# Fitting a nanobody to an oily patch with a charged edge

How can one binder cover exposed hydrophobic side chains while satisfying the charged groups beside them? This site on the DUF4878 domain-containing protein of Thiorhodococcus drewsii poses that problem, with a methionine-bearing helix next to a charged C-terminal tail. Nothing here has been assayed: structures and effects on binding all come from a model.

Target: MMSRIKYGVVSLLMCGLTACSDGPADTAEQFLFELSHCNFENAKKLSTDLTGQMIDVMKMTGFPCDPNAEFEIVEKKIDGYQAVVSFREGTNKDSELQVIHLVKHDGVWKVNEQKR

Starting nanobody: QVQLQESGGGLVQAGGSLRLSCAASGSDFDIDLVTWYRQAPGKQREWVATMMGSIPMGYASSVEGRFTLSRDNAKNTVYLQMNSLKPEDTAVYYCNLYSDGRDYWGQGTQVTVSS

Predicted structure:
Amino acid sequence: MMSRIKYGVVSLLMCGLTACSDGPADTAEQFLFELSHCNFENAKKLSTDLTGQMIDVMKMTGFPCDPNAEFEIVEKKIDGYQAVVSFREGTNKDSELQVIHLVKHDGVWKVNEQKR
Amino acid sequence: QVQLQESGGGLVQAGGSLRLSCAASGSDFDIDLVTWYRQAPGKQREWVATMMGSIPMGYASSVEGRFTLSRDNAKNTVYLQMNSLKPEDTAVYYCNLYSDGRDYWGQGTQVTVSS
Repeated sequence: MMSRIKYGVVSLLMCGLTACSDGPADTAEQFLFELSHCNFENAKKLSTDLTGQMIDVMKMTGFPCDPNAEFEIVEKKIDGYQAVVSFREGTNKDSELQVIHLVKHDGVWKVNEQKR
Repeated sequence: QVQLQESGGGLVQAGGSLRLSCAASGSDFDIDLVTWYRQAPGKQREWVATMMGSIPMGYASSVEGRFTLSRDNAKNTVYLQMNSLKPEDTAVYYCNLYSDGRDYWGQGTQVTVSS
């Protein structure tokens, strides 16, 4: 298996879908996968409640699915119950790094993009 | 009270660039979701791009590769960089901000691309 393959996808063999909550990078990668495939209920399960409400609003905007979208996790930074995961979309080397914010709640990392 | 201001529109020749801004004013206003729409004369309003929190979620196929979302949290402002503009990009561009269960709309900014 090549090192450039999505971490969440590669980890499926070792931990399965429900067990891929080992770290914030795994959560972030699974979240991006679920969103790109229009699996909004699965993406919400990986998110805080307030971020899940944002997903409900977003899906009404005309946002299209792109099941061919690929994401590369580049870096993670963990500070206690908070994490920031950096990622790049696609194979375009000129793609800017994007970040995803996560919080740990009851031992589980969840995406938290609500800024309150 | 939150006030929303779009800016950066104007007249530009085909192949040119513009950067639209969507700025929210008001203390403690957080931008949760940003959506850009556009409406050309006689056409329905169309989705252009969406940013959820800090994540650019996607672009309409007609603008992908040419338009880029970004944000500046210190200024509570979201930007739409529009490159390689075409006459078919001519429209009024609207910013919709979602915050704390509520939608906010600006008045729109006109973009006109001449050949």

Numbering runs sequentially along each chain, without an antibody scheme. Each variant mutates the current lead, initially the starting nanobody.

## 1. G53N/Y98G

Computed binding goes down. Binder Asn53, in CDR2, gains a hydrogen bond to target Glu113, but removing the CDR3 tyrosine sacrifices packing against target Val57. Binder Met52 also loses helix contacts, so lost packing may outweigh the new bond.

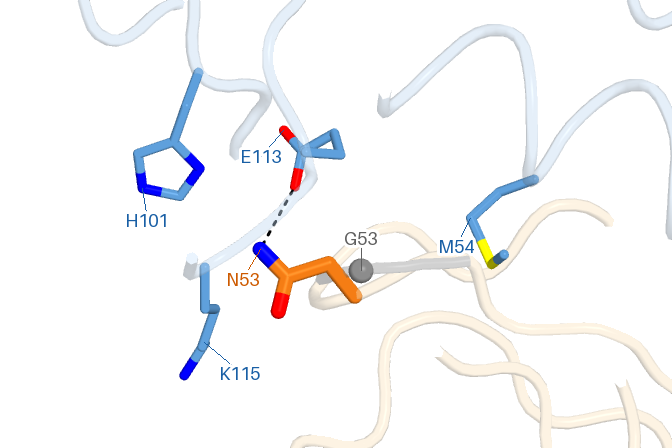
G53N (old side chain gray, new orange) beside target Met54 and Glu113 (blue). The close-ups each come from a single predicted structure, whose polar contacts are dashed; only those that persist from model to model count as bonds in the text.

## 2. P56R/Y98F/D103H

Predicted affinity is higher, and this becomes the current lead. Binder Arg56 adds a backbone hydrogen bond to target Gln98. Binder Phe98 covers target Gln53 and Met54 as well as Val57, which the new His103 grazes. Broader helix coverage plausibly helps, though no mutation is isolated.

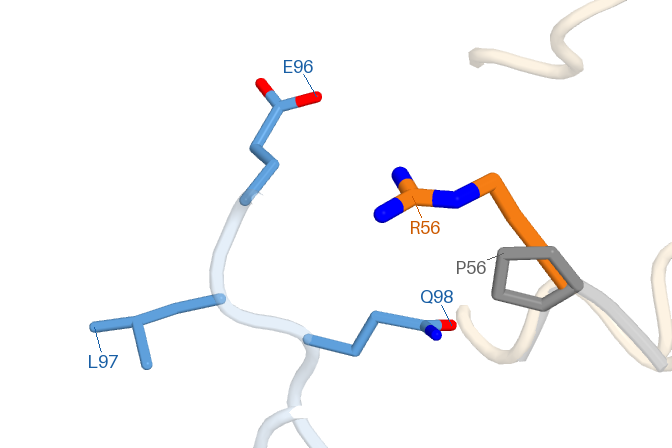
P56R near target Glu96 and Gln98.

## 3. G53L/R56K/G58V

Computed binding falls steeply. The model cannot place this variant reliably, leaving its contacts unknown. Both CDR2 glycines lie close to the target in the lead, so branched replacements may crowd the interface.

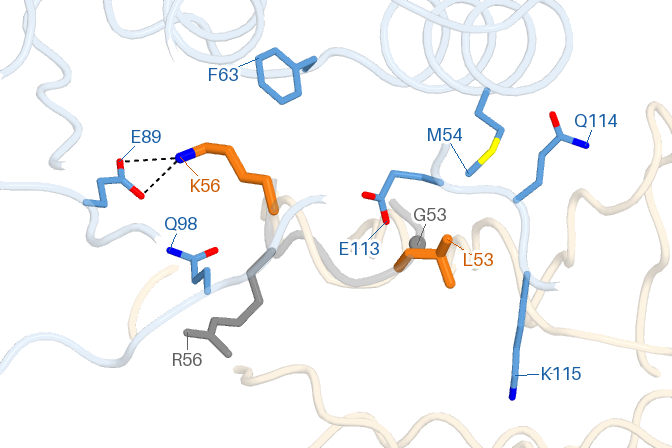
R56K and G53L with target Gln98 and Glu113.

## 4. D30S/M52F

Computed binding goes up, and both mutations are kept. Binder Met52 touches target Phe31 and Met54; Phe52 also reaches target Thr51, Ile55, Met58 and Glu113. The ring probably fills this largely hydrophobic hollow better. In CDR1, Ser30 retains the contact with target Lys115.

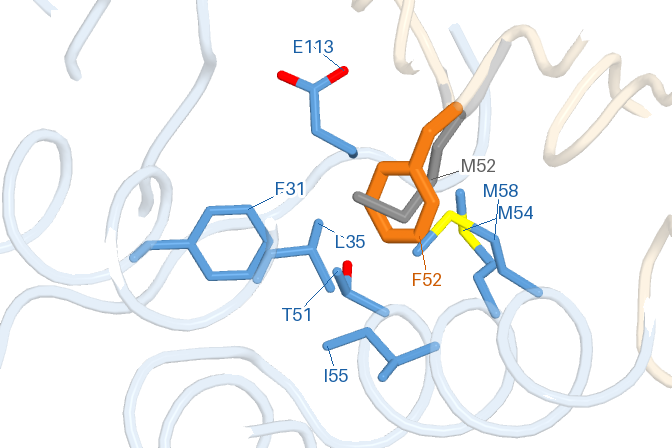
M52F among target Phe31, Met54, Ile55 and Met58.

## 5. F52N/R56M

Predicted affinity is far lower, and no dependable complex emerges. Likely costs are a polar amide replacing the well-packed ring and the loss of binder Arg56's salt bridge to target Glu96.

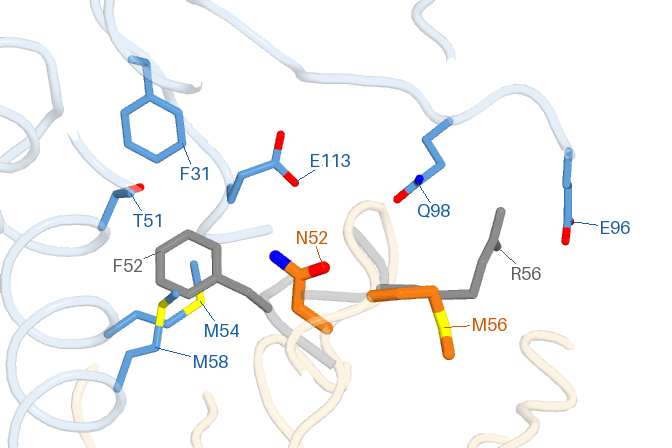
F52N and R56M with target Phe31, Met54 and Glu96.

## 6. D28G/G53S/S99Q

Computed binding holds roughly level, so the lead stays. Binder Ser53 hydrogen-bonds to target Glu113, perhaps offset by binder Phe52 losing target Thr51 and Glu113. The other mutated positions make no lasting contact before or after.

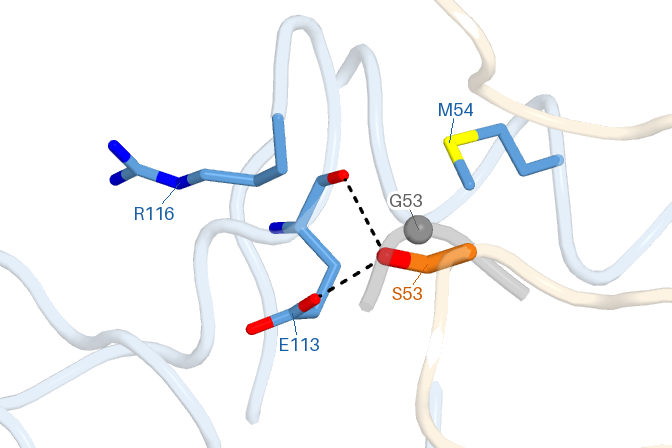
G53S beside target Met54, Glu113 and Arg116.

## 7. S30D/F52L/H103F

Predicted affinity is lower. Binder Leu52 remains hydrophobic but misses target Phe31 and Thr51, suggesting that reach matters. Binder Phe103 settles against target Val57 and binder Asp30 still meets target Lys115, without rescuing the variant.

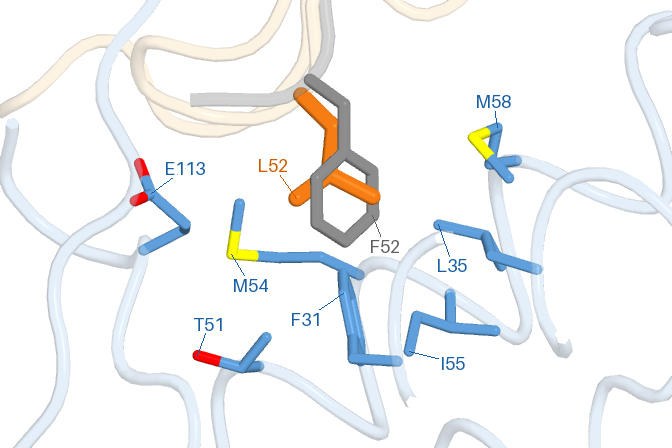
F52L among target Phe31, Thr51 and Met54.

## 8. L33M/T35P/R56Y/D100N

Computed binding drops sharply, with no trustworthy structure to explain why. In the lead, binder Leu33 and Thr35 rest on the target helix. Proline lacks a backbone NH and may disrupt the strand carrying them.

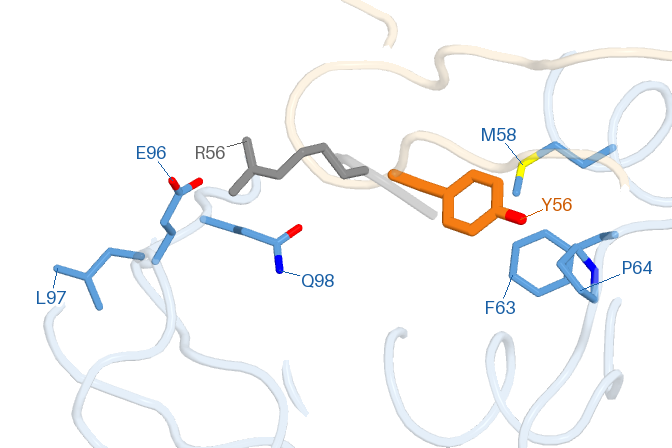
R56Y near target Glu96 and Gln98.

## 9. I31D/L33N/G53Q/F98M

This combination has much lower predicted affinity, and its placement is uncertain. Binder Leu33 and Phe98 both cover target Val57 in the lead; an amide and a flexible chain may shield that surface poorly.

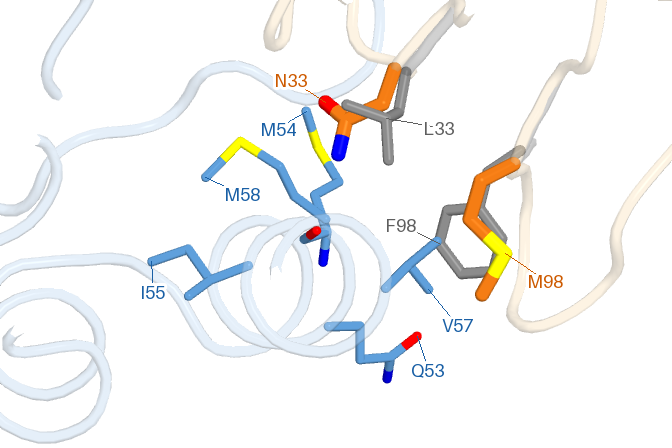
F98M and L33N laid onto the earlier pose, near target Met54 and Val57.

## 10. S30D/G53D

Computed binding goes down a long way. Binder Asp30 keeps target Lys115, but the nanobody shifts: its Asp53 makes no stable contact, and its Asp32 loses target Met54, Gln114 and Lys115. Repulsion between the new Asp53 and target Glu113 is a plausible cause.

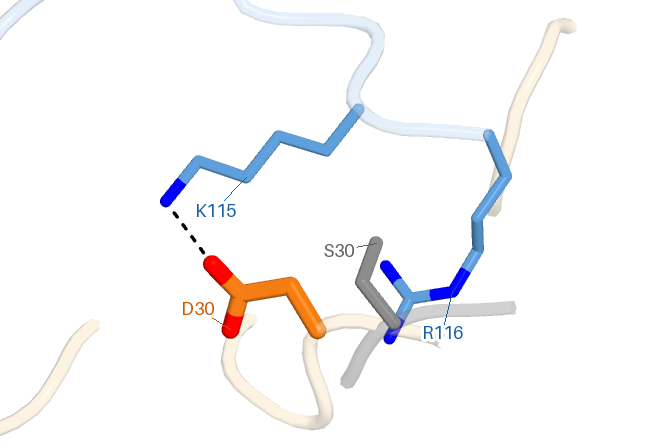
S30D near target Lys115 and Arg116, with the old binder laid onto the new pose.

## 11. F52V/F98M

Predicted affinity is much lower. Binder Val52 retains only target Met54 and Met58, whereas binder Met98 still covers the helix. That points to an underfilled hollow as the likelier problem.

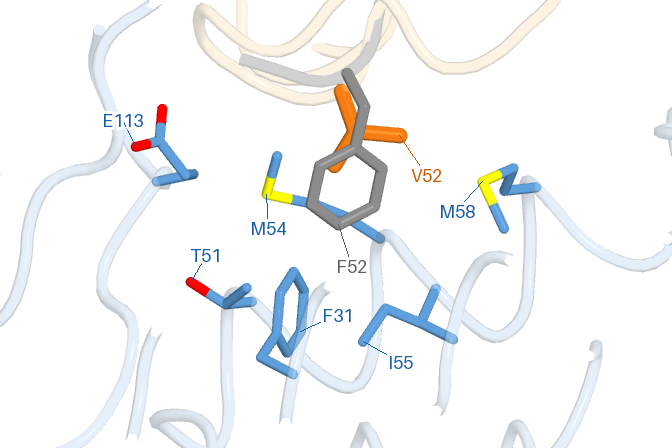
F52V among target Phe31, Met54 and Met58.

## 12. S30F/T35Y/G53Y/I55W

Computed binding falls heavily. Binder Trp55 reaches target Phe31, Leu32 and Leu35 but gives up Ile100 and Glu113. Binder Tyr35 only skims target Thr61, and framework Trp47 loses target Phe63. The added bulk seems to disturb existing packing.

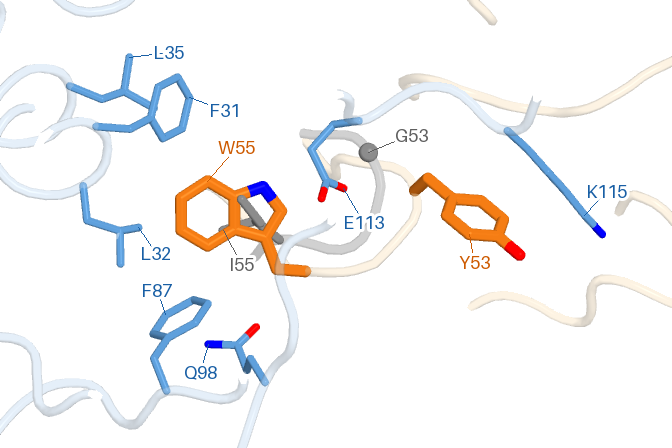
I55W and G53Y with target Phe31, Phe87 and Glu113.

## 13. T50Y/G53E/F98V

Predicted affinity ends up far lower, without a credible docking arrangement. Tyrosine may be too large where binder Thr50 meets target Met58, glutamate may repel target Glu113, and valine offers the helix less surface.

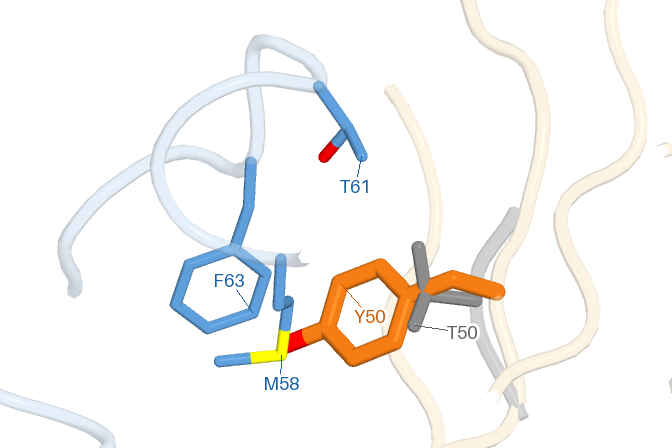
T50Y laid onto the earlier pose, near target Met58, Thr61 and Phe63.

## 14. R56D/G101S

Computed binding is essentially unchanged, and neither mutation is kept. Binder Asp56 loses the salt bridge to target Glu96 but preserves the backbone hydrogen bond to target Gln98. Binder Ser101 adds a hydrogen bond to target Gln53. Either this compensates, or the bridge contributes little.

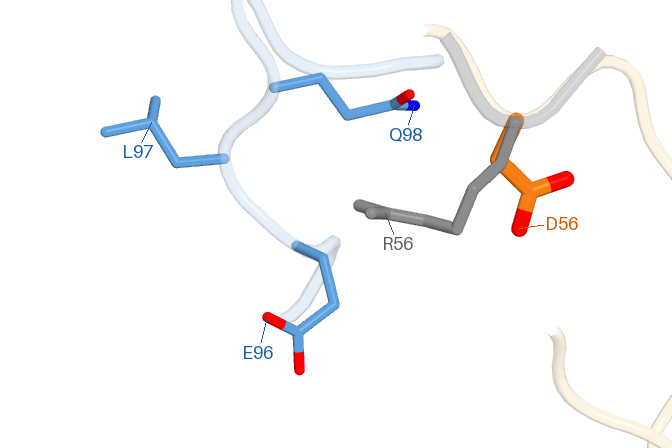
R56D near target Glu96 and Gln98.

## 15. F29V/I31L/G53S/M57K

Computed binding goes up, making this the current lead. Binder Ser53 hydrogen-bonds to target Glu113, while binder Lys57 surrenders methionine's packing on target Leu35, Met58 and Phe63. G53S also appears in the neutral variant 6, so it may not suffice alone. Binder Val29 and Leu31 make no lasting contact but may reshape CDR1, where Asp28 gains a backbone hydrogen bond to target Lys115 and Leu33 reaches target Met54.

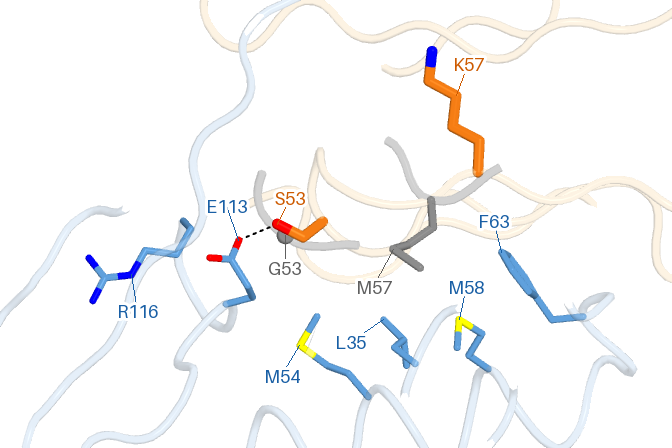
G53S and M57K with target Met58, Phe63 and Glu113.

## 16. F52R/I55L/R56K/F98H

Predicted affinity is drastically lower, and the model finds no convincing fit. Arginine would put a charge into the hydrophobic hollow occupied by binder Phe52, probably at a high desolvation cost, though the other mutations may contribute.

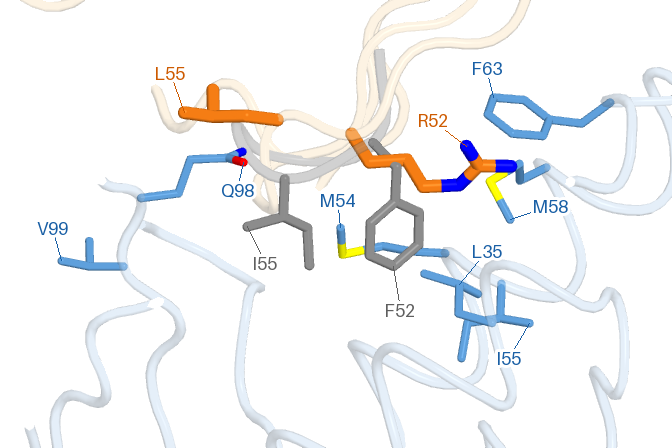
F52R and I55L laid onto the earlier pose, near target Leu35, Met54 and Met58.

## 17. S30D/S53G/F98Y/H103F

Computed binding goes down. Binder Gly53 lacks serine's hydrogen bond to target Glu113, and binder Asp28 loses its backbone bond to target Lys115. New bonds from binder Tyr98 to target Gln53 and binder Ser54 to target Glu113 apparently fail to compensate. Binder Phe103 keeps target Val57.

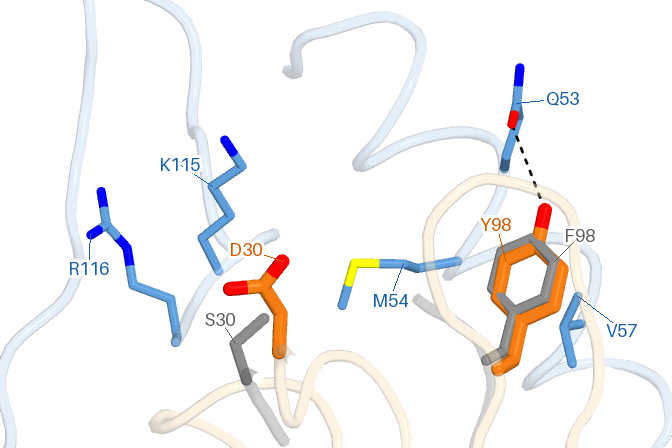
F98Y and S30D with target Gln53, Val57 and Lys115.

## 18. D28E/D32F/L33M

Predicted affinity is lower. Binder Glu28 loses aspartate's salt bridge and backbone bond to target Lys115. Binder Phe32 lies against the tail but forfeits hydrogen bonds to target Gln114 and the Lys115 backbone. These polar losses probably outweigh binder Met33's added contact with target Met58.

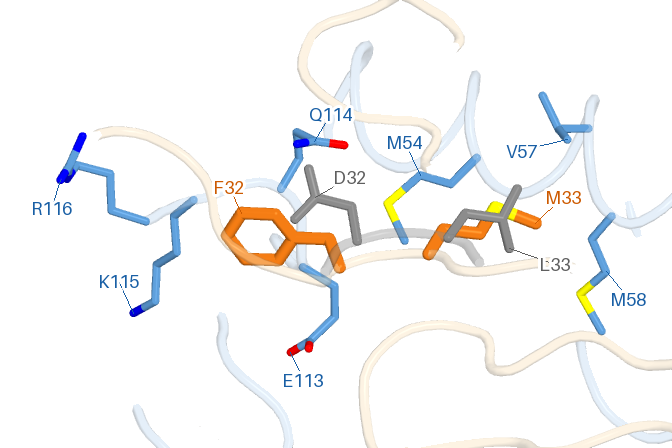
D32F and L33M with target Met58, Gln114 and Lys115.

## What this target wants

Variant 15 is the best overall, with far higher predicted affinity than the start. It carries F29V/D30S/I31L/M52F/G53S/P56R/M57K/Y98F/D103H.

Final nanobody: QVQLQESGGGLVQAGGSLRLSCAASGSDVSLDLVTWYRQAPGKQREWVATMFSSIRKGYASSVEGRFTLSRDNAKNTVYLQMNSLKPEDTAVYYCNLFSDGRHYWGQGTQVTVSS

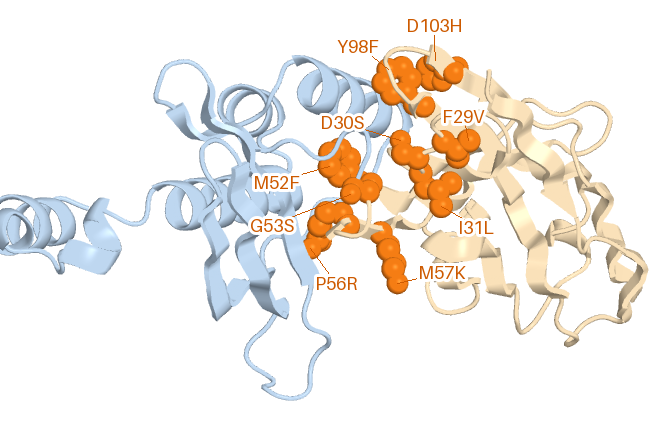
The final complex, with the target pale blue, the binder pale orange and side chains that differ from the start as orange spheres.

The predictions favor a fitted hydrophobic center. Binder Phe52 sits among target Phe31, Leu35, Met54, Ile55 and Met58, while binder Leu33, Phe98 and His103 cover the helix around target Val57. Binder Trp47 and Thr50 meet target Phe63, and binder Ile55 meets target Phe87 and Ile100.

At the edge, they favor short polar side chains: binder Asp28, Ser30 and Asp32 along target Gln114 and Lys115, and binder Ser53 against target Glu113. Binder Arg56 pairs with target Glu89, although variant 14 suggests its charge is negotiable.

They disfavor smaller or polar replacements for binder Phe52, anything larger than serine at binder position 53, wholesale aromatic bulk, and trading the tail's hydrogen bonds for packing. Because every variant combines mutations, each of these preferences remains an inference.